Shaping a nanobody against shikimate kinase

How does a binder grip a surface where greasy side chains sit next to exposed, polar backbone? This site on shikimate kinase, a strand flanked by helices and loops, poses that problem. Its leucines, isoleucines and phenylalanine offer nonpolar surface, while its backbone groups and glutamines need hydrogen-bond partners to replace any water they lose.

The target sequence is: MNNIILIGFSQSGKTTVGKLLAEKTQQSFIELEEELELEHQKSIGELIAEIGMEKFRAIEKAAIEKLMSRKNKVVAVRSNTIVDEETAEILPRIGTVVYLQTDREELRRRLEQDKVLNPAKAESFDEDEFCQQIAKKEPLFFQISGIIIQTAGKTPEDIVNEILLLL

The starting nanobody is: QVKLQESGGGLVQPGESLTLSCAVSVRIYSFKGLGWYRQAPGKQREMVASIDYVGTTDYLDSVKGRFTVSRDNTKNTVKLQMNSLKPEDTAIYYCNARNLLWGKPVDYWGQGTQVTVSS

Co-folded model of the target and the binder:
Amino acid sequence: MNNIILIGFSQSGKTTVGKLLAEKTQQSFIELEEELELEHQKSIGELIAEIGMEKFRAIEKAAIEKLMSRKNKVVAVRSNTIVDEETAEILPRIGTVVYLQTDREELRRRLEQDKVLNPAKAESFDEDEFCQQIAKKEPLFFQISGIIIQTAGKTPEDIVNEILLLL
Amino acid sequence: QVKLQESGGGLVQPGESLTLSCAVSVRIYSFKGLGWYRQAPGKQREMVASIDYVGTTDYLDSVKGRFTVSRDNTKNTVKLQMNSLKPEDTAIYYCNARNLLWGKPVDYWGQGTQVTVSS
Repeated sequence: MNNIILIGFSQSGKTTVGKLLAEKTQQSFIELEEELELEHQKSIGELIAEIGMEKFRAIEKAAIEKLMSRKNKVVAVRSNTIVDEETAEILPRIGTVVYLQTDREELRRRLEQDKVLNPAKAESFDEDEFCQQIAKKEPLFFQISGIIIQTAGKTPEDIVNEILLLL
Repeated sequence: QVKLQESGGGLVQPGESLTLSCAVSVRIYSFKGLGWYRQAPGKQREMVASIDYVGTTDYLDSVKGRFTVSRDNTKNTVKLQMNSLKPEDTAIYYCNARNLLWGKPVDYWGQGTQVTVSS
């Protein structure tokens, strides 16, 4: 079974969908950020503070490249990892890239709900910055993806079933 | 399974219009590209019109300005509006959907619908 790479913006459901997809395909699920944190015994923020962004990006890129030798994985890759075309182009060589695309209104709704549940984060939300991040990165997500799934109004089960139909 | 079903073909006079429609069994948003190809007798299948995920369209030079490709996400269909039809447009028209698996194109095809423009 080839690797499946899930990409998408924050709140797109990558983790929930990824775990269910891996269960249904009898694959192992990897959250790349969590794997890095376990390997280095530090949060991503702590690691960046210790070694700087440039060295962190090198570690991150190396972790992505190591996925090329792995098989039978469903891998969630956070949008923060996909920072340039060079990094983005590695992913299609690892496996089939599935973009979990959530429309901007649904993403905004989910972020607003998360802000209510986590008020400390409310101060940092900037809708203009959020829209700029989408505009900056979504062309790369489209470029590298092989399958695109619209997530709005669907359960994780619906999304997984759609992915399976297209594999 | 992914299925594409064309409709709207037929026999018309030069200068008339036809609308082809393609019903798709999975959400059309799931494809990197959608489009229409045609094959005239004795010729190779050629791309006529395409529309990608972001809405960018492309057309065969000989149909540009006469044909318009579109998608209707509510009805889950891909359409080809063909205006000012000419005898050289006579062909079997195929709906196409494309994704990439492991970076390689995977195409899904309909069975085709005949368009005949009288000479």

Every structure and binding effect here comes from computation rather than experiment. Residues are numbered sequentially along each chain, not by an antibody scheme.

At the start, two of the nanobody's three binding loops pair backbone to backbone with the target: S30 in CDR1 with target I148, and L100 in CDR3 with target G146. CDR2 rests against target F142. Each new design is made from the best design so far and compared with it.

After swapping Y to R at position 29, in CDR1, how well does the nanobody bind?

Result: Better than before, the prediction says. The tyrosine lies against Q150 on the target's strand. Arginine keeps that contact and adds a backbone hydrogen bond to it, plus a hydrogen bond to target Q101. A polar side chain without a ring may suit these glutamines better. R29 is carried forward.

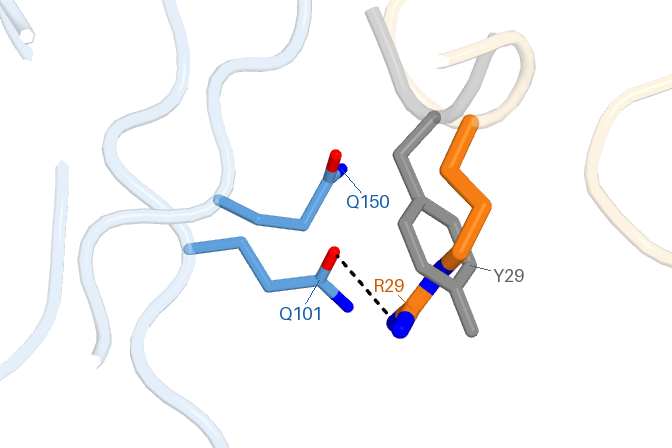
Y to R at position 29 beside target Q101 and Q150, with the old side chain in gray, the new one in orange and target residues in blue. These views use one predicted model apiece and draw its polar contacts as dashes; the discussion ignores those that don't recur across predictions.

Does swapping L to N at position 100, in CDR3, raise binding?

Result: It doesn't; it lowers predicted binding. Leucine rests on target G146 while their backbones pair, but the asparagine version cannot be placed reliably. Asparagine has the same backbone groups, so the larger, less polar side chain may help hold the loop in position. L100 stays.

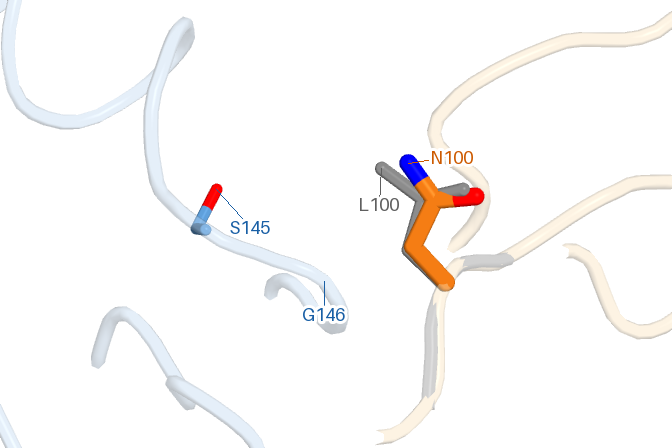
L to N at position 100, with target S145 and G146.

How should a design with W to S at position 102, in CDR3, rank against the best design so far?

Result: Above it in predicted binding. Tryptophan spreads over target N2, N3, I94 and G95. Serine gives up that broad contact, keeps the backbone hydrogen bond to target T96 and forms a hydrogen bond with target N2. This fairly polar corner seems to suit a small hydroxyl better than a bulky ring. S102 is kept.

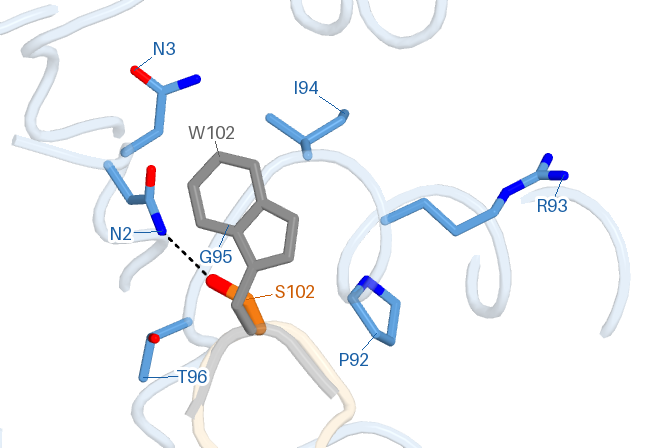
W to S at position 102, with target residues including N2, N3, G95 and T96.

With two CDR3 swaps, N to K at position 99 and L to N at position 101, how well does the nanobody bind?

Result: It is predicted to bind far less well. Beforehand, binder N99 touches target G146 and I147, and binder L101 touches target I147 and L167. The new design has no dependable placement. Bringing a charge and an amide to a greasy patch is plausibly costly, though the two effects cannot be separated. Both swaps are dropped.

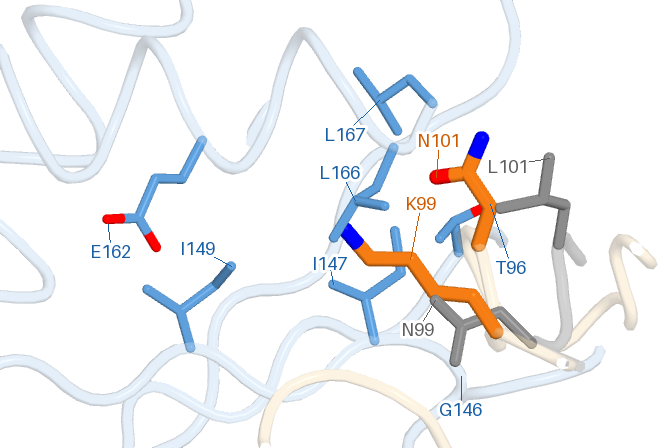
N to K at position 99 and L to N at position 101, overlaid on the earlier design's pose near target G146, I147, L166 and L167.

Does binding rise with N to R at position 99 and S to W at position 102?

Result: No, computed binding falls sharply. The swaps replace the asparagine beside target I147 and the serine bonded to target N2, and where the new residues sit is uncertain. Earlier designs accommodate W102, so suspicion leans toward the charged arginine, but it is not tested alone. Neither swap stays.

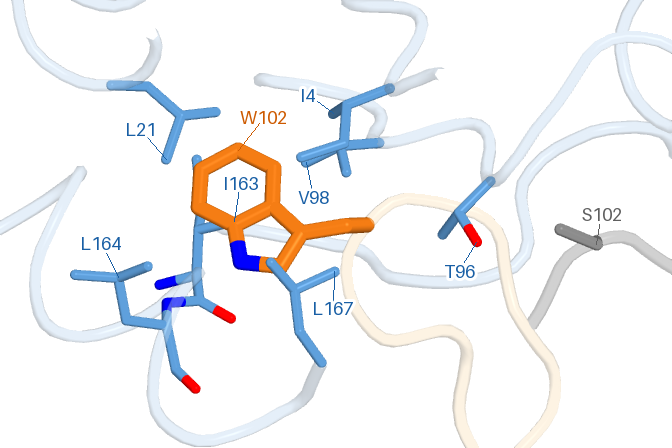
S to W at position 102, overlaid on the earlier design's pose, with target residues including I4, T96, V98 and L167.

Where does L to F at position 101 rank against the best design so far?

Result: Far below it in modelled binding. Both side chains touch target I147 and L167, so the contacts do not explain the drop. Perhaps a rigid, flat ring fits this spot less comfortably than a branched chain. The binder keeps L101.

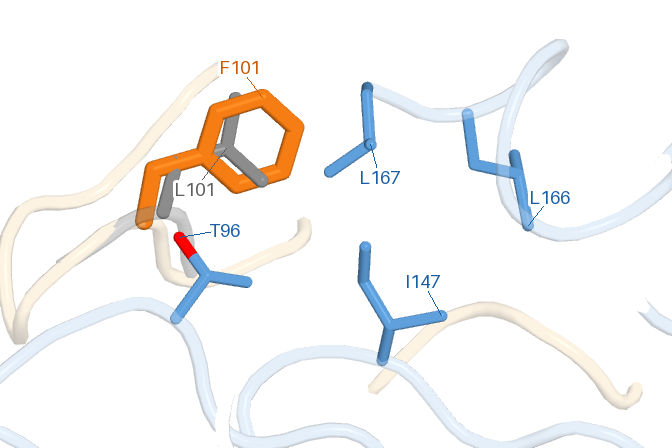
L to F at position 101, with target T96, I147, L166 and L167.

How well does the nanobody bind after swapping N to I at position 99?

Result: It is expected to bind better. Asparagine touches target G146 and I147, whereas isoleucine bridges target I147 and L166, probably a better match for those nonpolar side chains. Elsewhere, binder K32 gains a hydrogen bond to the backbone of target Q143, and binder L101 loses contact with target I147. I99 is carried forward.

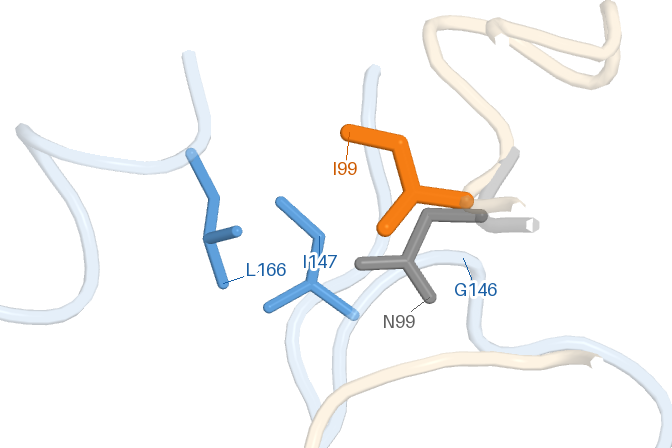
N to I at position 99, with target G146, I147 and L166.

Does Y to R at position 53, in CDR2, strengthen binding?

Result: It doesn't; predicted binding is much weaker. Tyrosine lies against target F142 and I148 and hydrogen-bonds to the backbone of target Q143. With arginine, no trustworthy arrangement emerges. Arginine can donate hydrogen bonds, but it is probably a poor substitute for a ring on this nonpolar surface. Y53 stays.

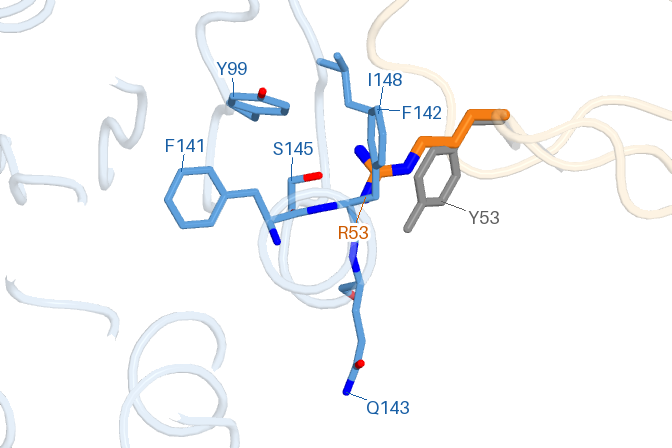
Y to R at position 53, overlaid on the earlier design's pose near target F142, Q143 and I148.

How should a design rank with V to R at position 26, in CDR1, and Y to M at position 108, in CDR3?

Result: Far below the best design so far, by prediction. Both original residues meet the target's last helix, valine against L165 and tyrosine bonded to the backbone of L166. The new complex is too uncertain to read. A charge beside leucine may be unfavorable, but neither swap is isolated here. Both are discarded.

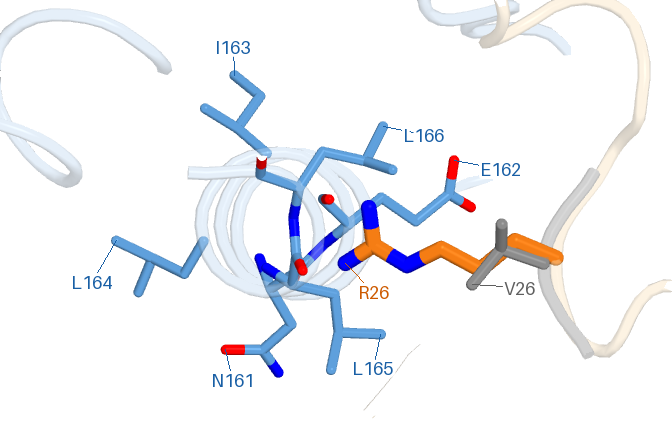
V to R at position 26, overlaid on the earlier design's pose, with target N161 through L166.

After R to N at position 27, in CDR1, and L to Y at position 100, how well does the nanobody bind?

Result: Better than before, as computed. Arginine sits near target K154, another positive charge. Asparagine removes that likely repulsion and hydrogen-bonds to target Q150. Binder Y100 preserves the backbone pairing with target G146, though not leucine's packing. Either swap could supply the gain, and both are kept.

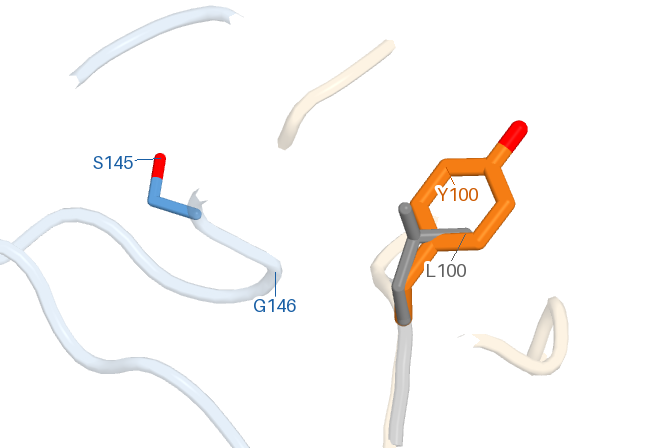
L to Y at position 100, with target S145 and G146.

Does Y to W at position 108 raise binding?

Result: It doesn't; predicted binding is about flat. Tryptophan trades the hydrogen bond to the backbone of target L166 for packing against that residue, while binder Y53 picks up packing and a hydrogen bond with target Q101. These changes may cancel or simply matter little. Y108 stays.

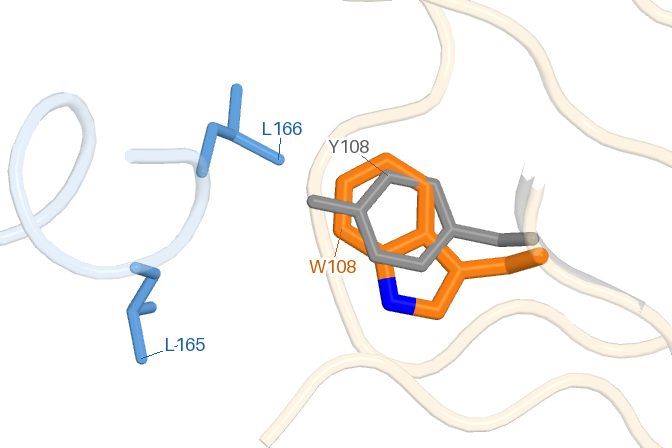
Y to W at position 108, with target L165 and L166.

Where does a design rank with K to S at position 32, in CDR1, and G to W at position 103, in CDR3?

Result: Far below the best design so far in computed binding. Lysine hydrogen-bonds to the backbone of target F142, Q143 and S145, at the end of a helix, while serine only grazes target S145 and G146. Tryptophan settles against target P92 and R93, where glycine makes little contact, and binder Y53 gains a bond to the backbone of target F142. Losing the lysine's bonds is a likely cause, though replacing a flexible glycine could also hurt. Neither swap is kept.

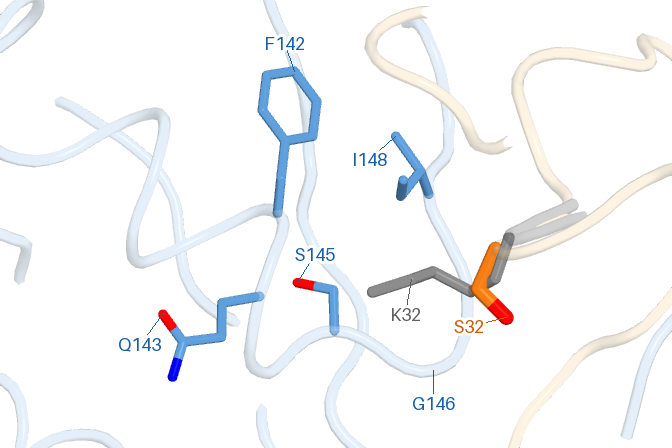
K to S at position 32, with target F142, Q143, S145, G146 and I148.

How well does the nanobody bind with Y to S at position 108?

Result: About as well as before, by prediction. Serine makes no lasting contact with the target, so the bond to target L166 disappears, and binder L101 also loses touch with target L167. The tyrosine's hydrogen bond appears to contribute little. Y108 remains.

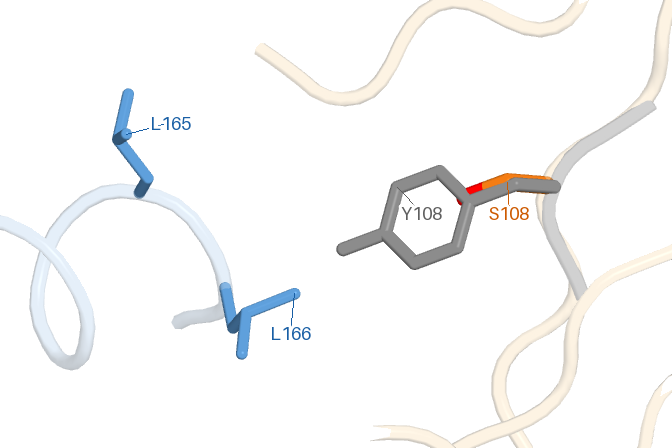
Y to S at position 108, with target L165 and L166.

Does R to T at position 29 improve binding?

Result: No, modelled binding is essentially unchanged. By this stage arginine only rests against target Q150, without its earlier hydrogen bonds, and threonine does the same. Binder N27 gains a hydrogen bond to target E162, while binder L101 loses contact with target L167. Arginine's length and charge seem unnecessary, but with no gain from the swap, R29 stays.

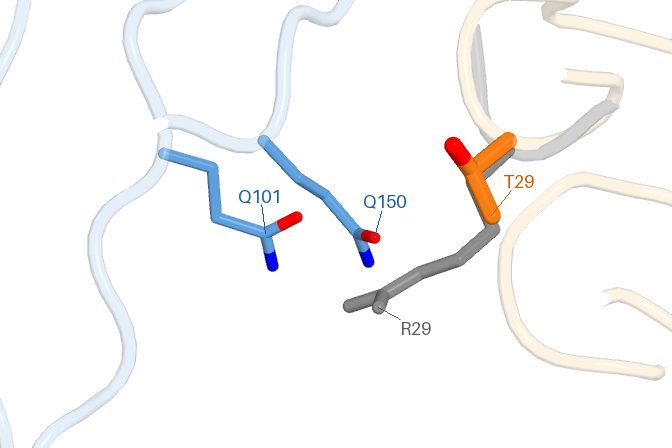
R to T at position 29, with target Q101 and Q150.

How should R to Y at position 29, together with Y to W at position 100, rank against the best design so far?

Result: Below it in predicted binding. Position 29 still touches target Q150, position 100 still pairs with target G146, and binder L101 regains contact with target I147, so the contacts offer no clear explanation. The drop fits tyrosine's earlier showing at position 29, although tryptophan may contribute. Both swaps are dropped.

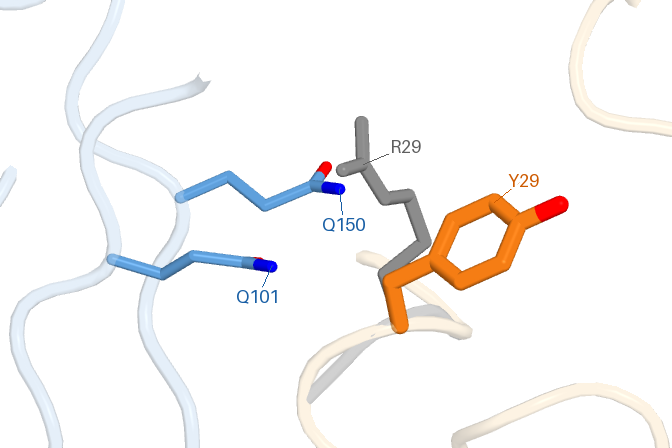
R to Y at position 29, with target Q101 and Q150.

After swapping Y to T at position 108, how well does the nanobody bind?

Result: It is expected to bind about as well as before. Like serine, threonine loses the bond to target L166 and finds no stable replacement, again suggesting a tolerant position. Y108 is retained.

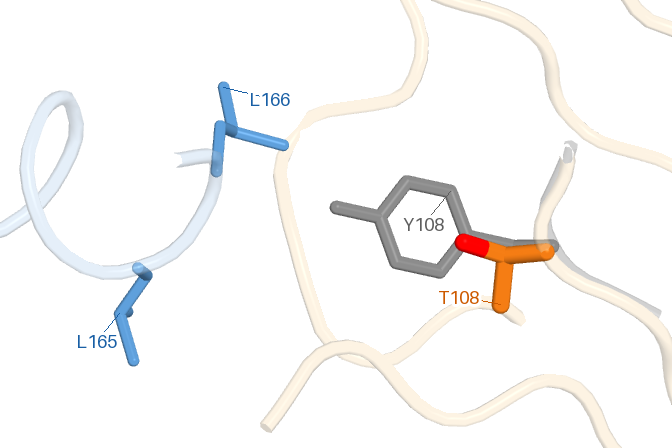
Y to T at position 108, with target L165 and L166.

The best design overall carries R to N at position 27, Y to R at 29, N to I at 99, L to Y at 100 and W to S at 102. It is predicted to bind far better than the start, and its interface is modelled with confidence.

Its sequence is: QVKLQESGGGLVQPGESLTLSCAVSVNIRSFKGLGWYRQAPGKQREMVASIDYVGTTDYLDSVKGRFTVSRDNTKNTVKLQMNSLKPEDTAIYYCNARIYLSGKPVDYWGQGTQVTVSS

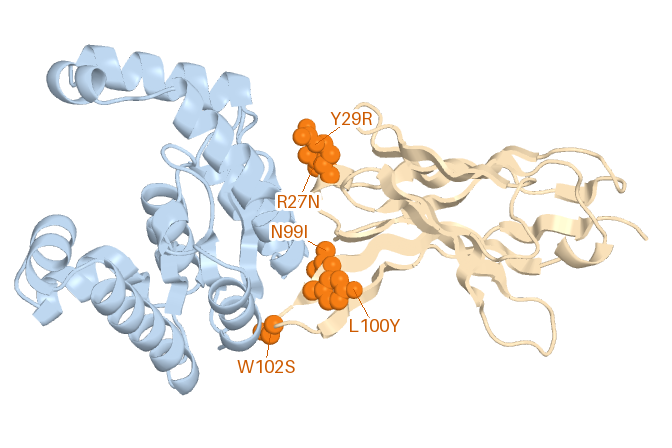
The whole final complex, with the target in pale blue, the binder in pale orange and side chains that differ from the start as orange spheres.

So what does this target want? The predictions favor a binder that satisfies its exposed backbone. Binder S30 and Y100 pair with target I148 and G146, binder S102 makes a backbone bond with target T96, and a lysine at binder position 32 reaches the backbone of target F142, Q143 and S145.

Around those bonds, they favor well-fitted nonpolar contacts: binder Y53 against target F142 and I148, binder I99 across target I147 and L166, and binder L101 beside target L167. Binder F31 also covers target L166, though it is never varied. Polar side chains do well nearby, with arginine or threonine at binder position 29, serine at 102 and asparagine at 27, the last tested only alongside Y100. Position 108 accepts large rings and small hydroxyl side chains alike.

The predictions argue against arginine at binder position 53, asparagine at 100 and phenylalanine at 101, and against the starting rings at 29 and 102. Less certainly, because the evidence comes from paired swaps, they also discourage shortening K32 or placing a positive charge at 26, 27 or 99.